The target is F-type H+-transporting ATPase subunit epsilon from Peptostreptococcus, possibly a single domain of it.

Target sequence: MFKLKVVTPHKTFYDEIAEMVIFKTIVGDRAILRGHVPIVTGIKEGKLKIKKDGKFMYAEIGNGFVTVDPNSETVIVTERAEWGAEE

Starting nanobody (VHH), numbered sequentially along the chain: QVQLVESGGGLVQAGGSLRLSCTASGRTISTLAMAWFRQAPGKERDRVSAITALGSSTWYHDSVKGRFTISRDNAKNTVYLQMNSLKPEDTAVYYCAATDGYRIRSEEDVDYWGQGTQVTVSS

A model of the two together, with the target as the first chain:
Amino acid sequence: MFKLKVVTPHKTFYDEIAEMVIFKTIVGDRAILRGHVPIVTGIKEGKLKIKKDGKFMYAEIGNGFVTVDPNSETVIVTERAEWGAEE
Amino acid sequence: QVQLVESGGGLVQAGGSLRLSCTASGRTISTLAMAWFRQAPGKERDRVSAITALGSSTWYHDSVKGRFTISRDNAKNTVYLQMNSLKPEDTAVYYCAATDGYRIRSEEDVDYWGQGTQVTVSS
Repeated sequence: MFKLKVVTPHKTFYDEIAEMVIFKTIVGDRAILRGHVPIVTGIKEGKLKIKKDGKFMYAEIGNGFVTVDPNSETVIVTERAEWGAEE
Repeated sequence: QVQLVESGGGLVQAGGSLRLSCTASGRTISTLAMAWFRQAPGKERDRVSAITALGSSTWYHDSVKGRFTISRDNAKNTVYLQMNSLKPEDTAVYYCAATDGYRIRSEEDVDYWGQGTQVTVSS
């Protein structure tokens, strides 16, 4: 498990522990789990999947970027975020 | 844009019960995190209870645990606060609150407020 924060210009959308987060990039989907190497990379608008307590939650997000630090702390910065995205 | 309207407040004797309702319009509550806050005269507004977006988790202030229950009814687009075993110290204006984010931890997380409904508990 790792800390995940998802922020928009207007608010912190998500600031909780997560088991996995999956987002779109220009080369395909990428998953972040505990122990992922540090990266900074772009996010393409679309589905965001967050695994917490054994269940996936789904959101629609805009374009943005993600950072993963050496402690697996993950920050997604995006133009928009909304729960209830399609499965 | 979300509009929140509280109802169900009033005067009740100690030991009694009330159920507060907060009906949302403009958006379904299933994708909102919801909370109840209260403000007694001369006090800061405090979080009483909260329920996360998607409804997976609830939280209660220690002073109300076991007595108050937050729930939601997505079909009626309404969140409830069932208040049992009421005490005079529960007297306050109760506010419904919501956010587009996952959880309400404090007032800073709140995007939408209701107007408040008075609850008065007499001895």

All structures here are computed, not measured, so every effect on binding is a prediction.

## Step 1: D111N

The binder mutation D111N, in CDR3, is predicted to impair binding. D111 forms a salt bridge with target K11, and asparagine keeps its shape but removes its charge. The variant cannot be placed reliably on the target, so the importance of that charge is an inference. The starting design remains the running best.

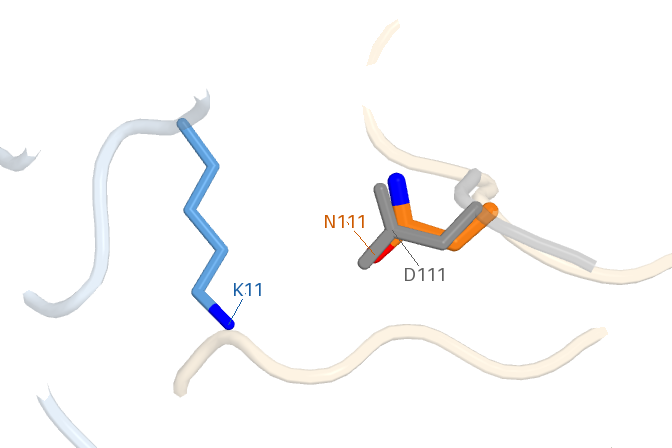
Binder mutation D111N beside target K11, with the old side chain gray, the new one orange and target residues blue. Dashes in these pictures mark polar contacts in a single prediction; the text counts only contacts that most of the models share.

## Step 2: L54Y, Y102R, R105K

With L54Y in CDR2 and Y102R and R105K in CDR3, the modelled interaction gets much weaker. Binder L54 originally rests against target M57, while R105 bonds to the target's D15 backbone and E16 side chain. Binder Y102 pairs backbones with target F13 and lies against Y14, E16, K52, M57 and W83. Losing this ring is a plausible cause, but the variant has no dependable pose and the mutations are not separated.

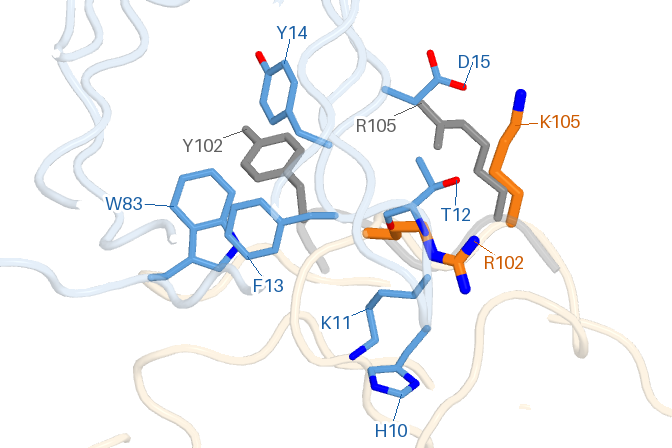
Y102R and R105K, laid onto the earlier design's pose, near target residues including F13, Y14, D15 and W83.

## Step 3: G101N

G101N is predicted to impair binding severely. The CDR3 glycine only grazes target K11, T12, F13 and W83. The variant's placement is uncertain, but a polar amide may be too large, or poorly supplied with hydrogen-bond partners, so close to the target strand.

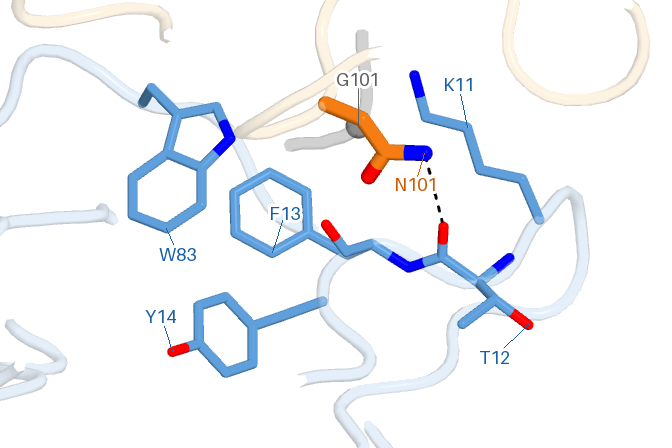
G101N with target K11, T12, F13, Y14 and W83.

## Step 4: G101A

The modelled interaction gets stronger with G101A. Where glycine makes only glancing contact, alanine sits against target F13. Its methyl group probably fills a small nonpolar gap and may also steady the loop. This variant becomes the running best.

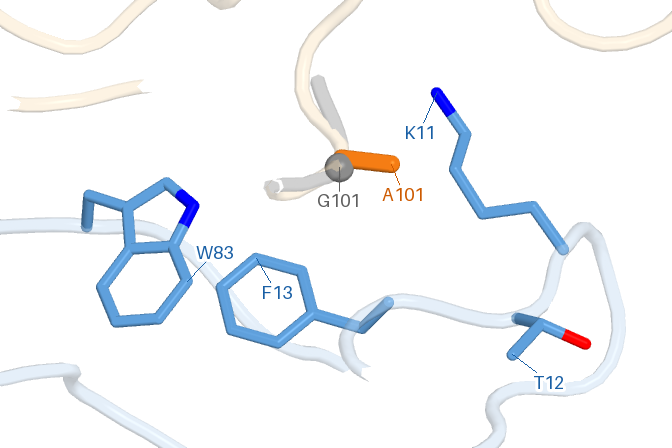
G101A with target K11, T12, F13 and W83.

## Step 5: R105K

R105K leaves predicted binding essentially unchanged. Lysine preserves the binder's hydrogen bond to the target D15 backbone, and the salt bridge moves from target E16 to D15. Either positive side chain seems to suit this acidic pair. The running best keeps R105.

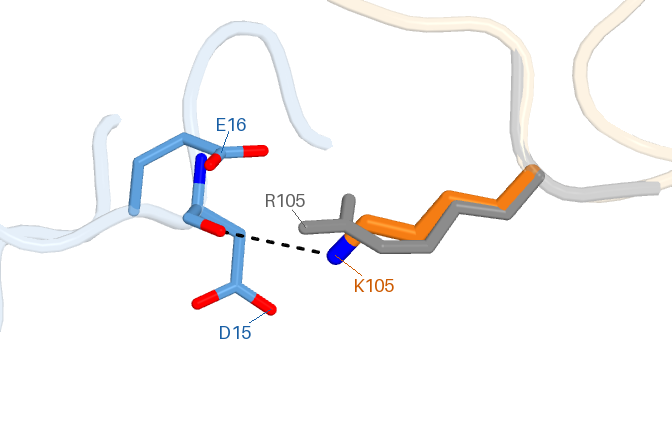
R105K with target D15 and E16.

## Step 6: L54P, G55L, R103Q

Together, L54P and G55L in CDR2 and R103Q in CDR3 are predicted to improve binding. Proline retains the leucine's contacts with target M57 and W83. Binder L55 reaches target K52, K55 and M57, where glycine has no lasting contact; lysine stems and methionine offer a suitable nonpolar surface.

Binder Q103 gives up the arginine's salt bridge with target E16, instead lying against D15 and hydrogen bonding to its backbone. Binder R105 gains a salt bridge with target D15, while binder A53 loses touch with target W83 and binder Y102 with target K52. No single mutation can be credited, and all three enter the running best.

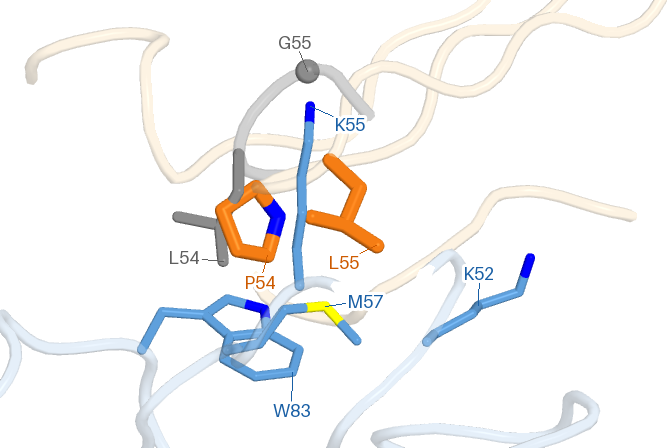
L54P and G55L with target K52, K55, M57 and W83.

## Step 7: P54L, L55G, D100E

Combining P54L, L55G and D100E makes the modelled interaction far weaker. Binder L54 still meets target M57 and W83, but G55 loses the leucine's contacts. In CDR3, E100 keeps the backbone hydrogen bond to target W83 without the aspartate's salt bridge to K11. The cost could come from the reverted CDR2, the longer acid, or both.

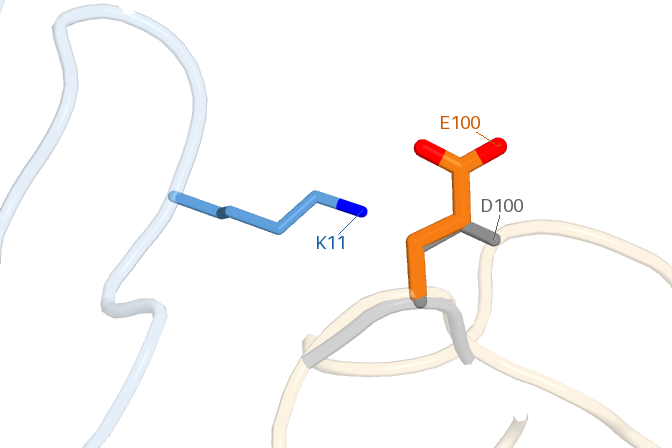
D100E with target K11.

## Step 8: S56G

Predicted binding is about the same after S56G. Neither serine nor glycine at this CDR2 position has a persistent contact with the target, which fits the lack of effect. S56 stays.

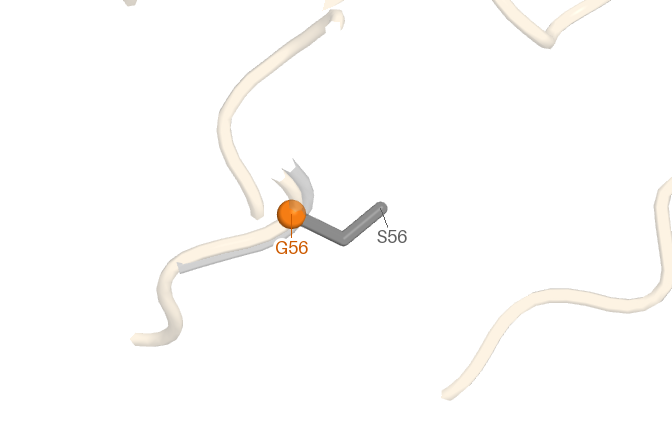
S56G, with no target residue close enough to be drawn.

## Step 9: D100L

D100L is predicted to improve binding. Leucine gives up the salt bridge with target K11 but keeps the backbone hydrogen bond to W83, and binder D109 gains a backbone hydrogen bond to K11. The contacts do not fully explain the gain. With binder D111 already pairing with that lysine, another acid may not repay the cost of shedding its water. L100 joins the running best.

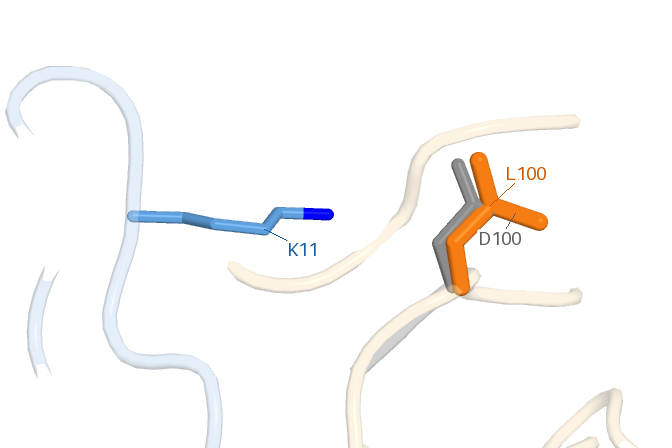
D100L with target K11.

## Step 10: L55G, A101F, Q103R

A large predicted loss of binding follows L55G, A101F and Q103R. The binder again gives up its leucine contacts with target K52, K55 and M57. F101 spreads beyond target F13 onto K11 and T12, and R103 trades target D15 for a salt bridge with E16.

Binder R105 loses its bridge to target D15, although binder R27 gains one to target E82 and binder A53 regains target W83. These additions evidently do not compensate. Crowding at 101 and the missing leucine are both possible causes.

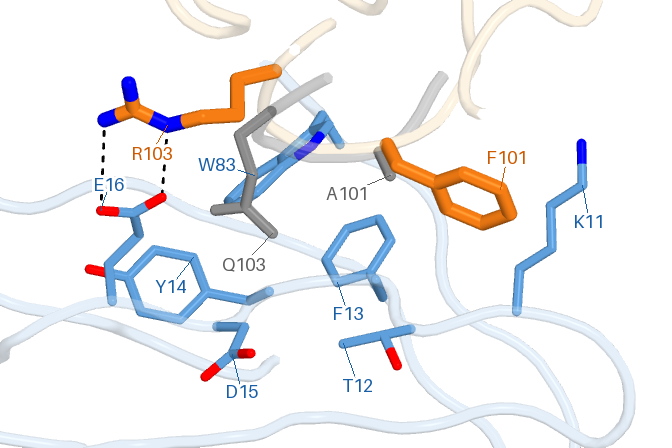
A101F and Q103R near target residues including K11, T12, F13, D15 and E16.

## Step 11: L55F, Y102M, Q103W

The modelled interaction gets much weaker with L55F, Y102M and Q103W. The set replaces the binder's leucine beside target M57, its central aromatic ring, and the glutamine bonded to target D15. No trustworthy pose emerges, so the new contacts are unknown. As in step 2, loss of the ring at 102 is suspected but not isolated.

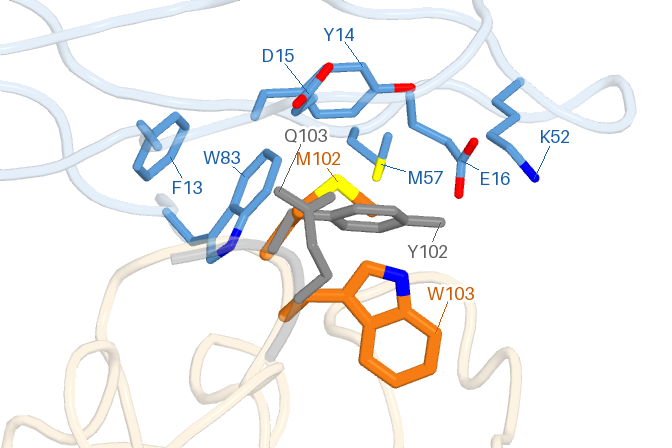
Y102M and Q103W near target residues including F13, Y14, D15, E16 and W83.

## Step 12: L100W, A101V, Y102F

L100W, A101V and Y102F are jointly predicted to impair binding. Binder W100 lies against target K11 and F13 but lacks the backbone hydrogen bond to W83, and V101 touches K11 as well as F13. Binder F102 preserves the tyrosine's contacts and adds target K52. This points tentatively to the added bulk at 100 and 101 rather than the missing hydroxyl.

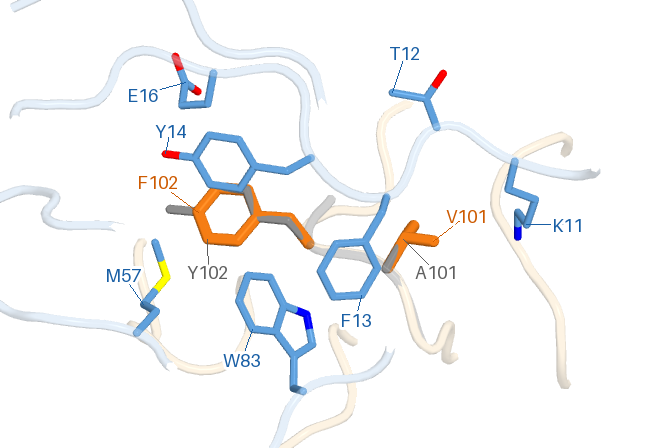
Y102F and A101V near target residues including K11, F13, Y14, M57 and W83.

## Step 13: T31R

T31R, in CDR1, has no appreciable effect on the modelled interaction. Arginine keeps the threonine's contact with target W83 and extends to G84, but forms no salt bridge. The extra reach seems to add little, and T31 is retained.

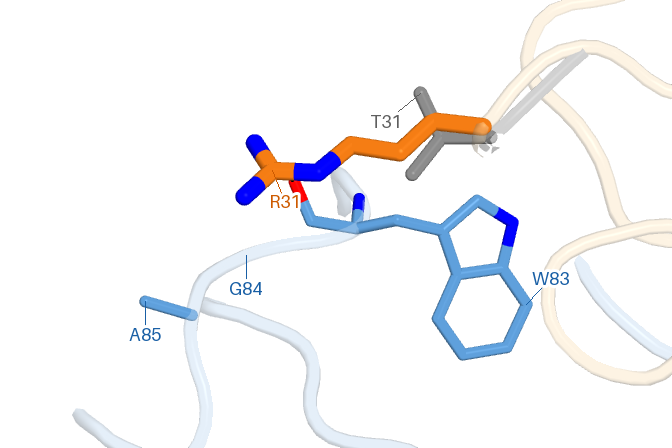
T31R with target W83, G84 and A85.

## Step 14: T31D, P54F, A101V

The combination of T31D, P54F and A101V is predicted to impair binding greatly. Binder D31 only brushes target W83, whose ring is a poor partner for a carboxylate. F54 keeps the proline's contacts with target M57 and W83, and binder L55 picks up target D53. V101 extends from target F13 to K11 and T12. Reduced contact with W83 and crowding at 101 may both contribute.

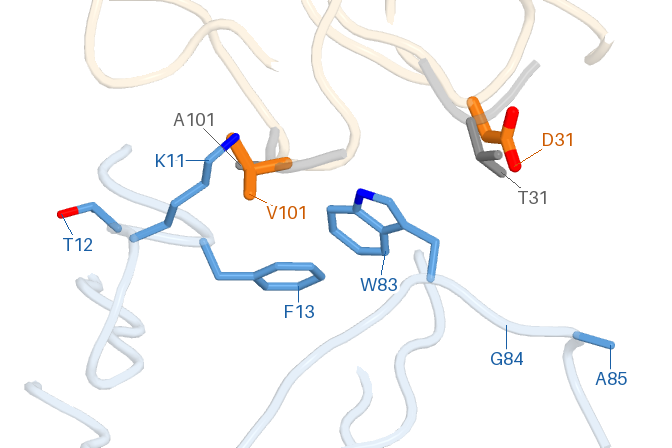
A101V and T31D near target residues including K11, T12, F13 and W83.

## Step 15: R105P

With R105P, the modelled interaction becomes far weaker. The salt bridge to target D15 disappears, and proline makes no stable contact in its place. Since lysine was tolerated earlier, the positive charge probably matters, although proline may also distort CDR3.

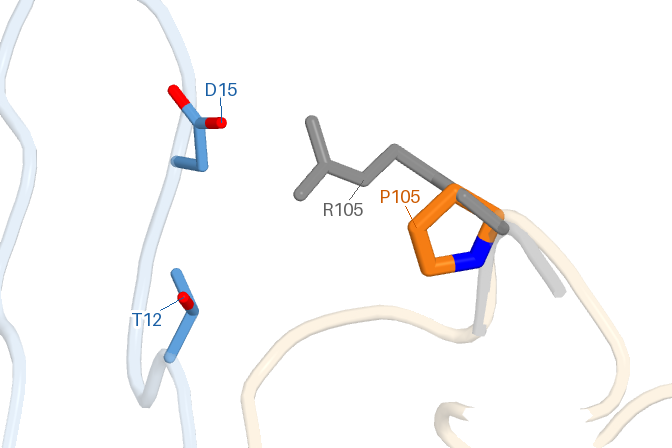
R105P with target T12 and D15.

## Step 16: Y102P

Y102P is predicted to impair binding drastically. Proline lacks both the backbone NH available for pairing with target F13 and the ring that spans target Y14, E16, M57 and W83. The variant has no reliable pose, and either loss could be responsible.

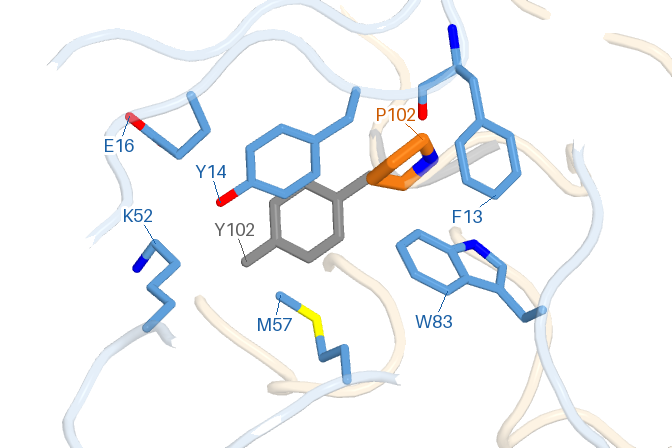
Y102P, laid onto the earlier design's pose, with target F13, Y14, E16, K52, M57 and W83.

## Step 17: A101L

The modelled interaction gets weaker with A101L. Leucine touches target K11 in addition to F13, but binder D109 loses its backbone hydrogen bond to K11. This single mutation supports the inference that the site accommodates a methyl group and that larger side chains disturb their neighbours.

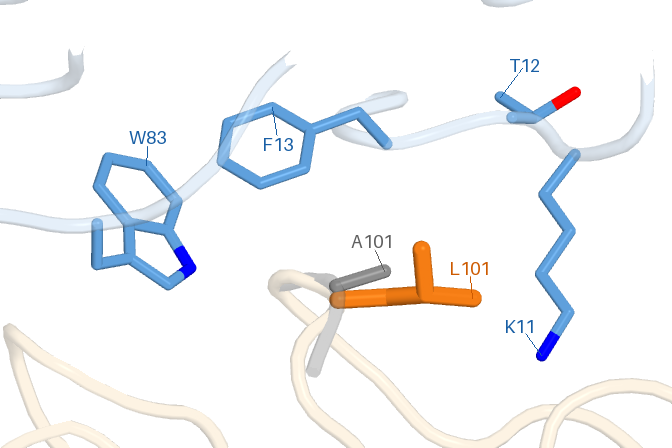
A101L with target K11, T12, F13 and W83.

## Step 18: D111F

D111F is predicted to impair binding sharply. Phenylalanine loses the salt bridge with target K11 and finds no lasting contact, while binder L100 loses its backbone hydrogen bond to target W83. Taken with D111N, this suggests that the acid both engages the lysine and helps position CDR3.

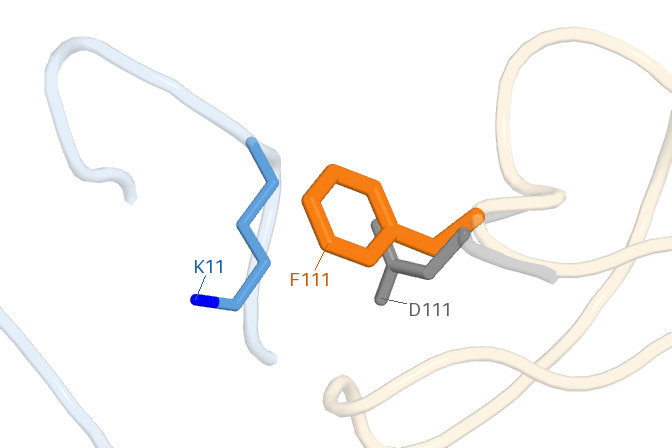
D111F with target K11.

## Step 19: A101S, Q103T, R105F

After A101S, Q103T and R105F, the modelled interaction is much weaker. Serine still meets target F13, but binder T103 and F105 both lose their hold on target D15. The backbone hydrogen bond to target W83 is lost at binder L100 and gained at A53, and binder Y102 regains target K52. Abandoning D15 is a likely cause, though the mutations are not separated.

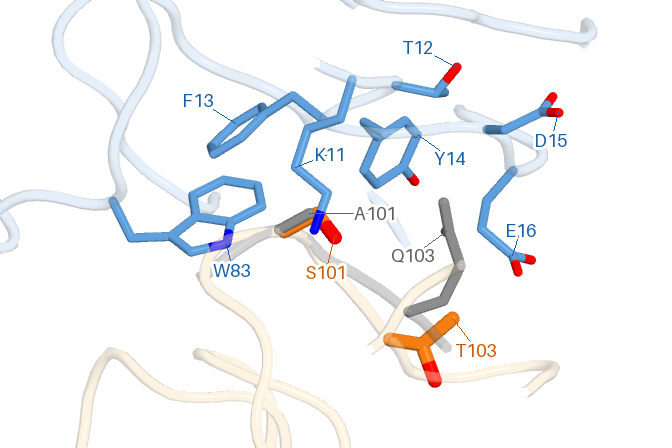
A101S and Q103T near target residues including F13, Y14, D15 and E16.

## The final design and what the target favors

The best design overall is that of step 9, carrying L54P, G55L, D100L, G101A and R103Q. It is predicted to bind far more strongly than the starting nanobody, and its interface is modelled with confidence.

Final sequence: QVQLVESGGGLVQAGGSLRLSCTASGRTISTLAMAWFRQAPGKERDRVSAITAPLSSTWYHDSVKGRFTISRDNAKNTVYLQMNSLKPEDTAVYYCAATLAYQIRSEEDVDYWGQGTQVTVSS

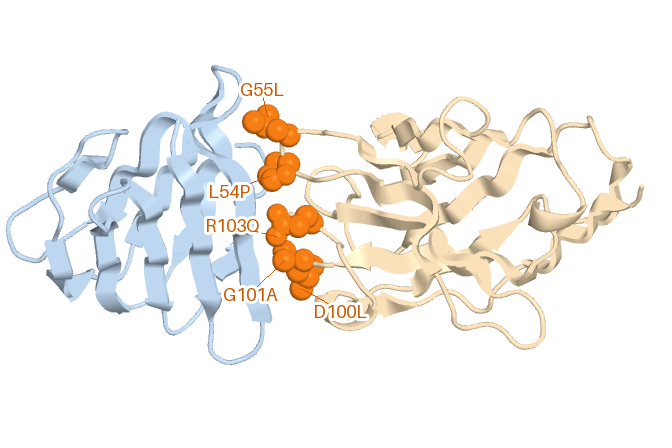
The whole final complex, with the target pale blue, the binder pale orange and side chains that differ from the start as orange spheres.

The predictions favor a CDR3 laid along the target strand from K11 to E16. Binder Y102 is central, pairing backbones with target F13 and setting its ring against Y14, E16, M57 and W83. Next to it, position 101 does best with alanine against target F13. At binder position 100, which bonds to target W83 through the backbone, leucine is preferred to aspartate.

Charge pairs flank this core. Target K11 favors an acid at binder 111 and also takes hydrogen bonds from binder T99 and D109. The acidic target pair D15 and E16 favors a positive residue at binder 105, and binder Q103 bonds to the D15 backbone. Binder P54 and L55 cover the nonpolar surface around target M57, although their benefit is seen only together with Q103. Binder position 31 touches target W83 with either threonine or arginine, and 56 tolerates glycine.

The predictions argue against side chains larger than alanine at 101, proline or other nonaromatic replacements at 102, and removing the charge at 105 or 111. Glycine at 55 and aspartate at 31 also look unfavorable, but only on the evidence of combined mutations.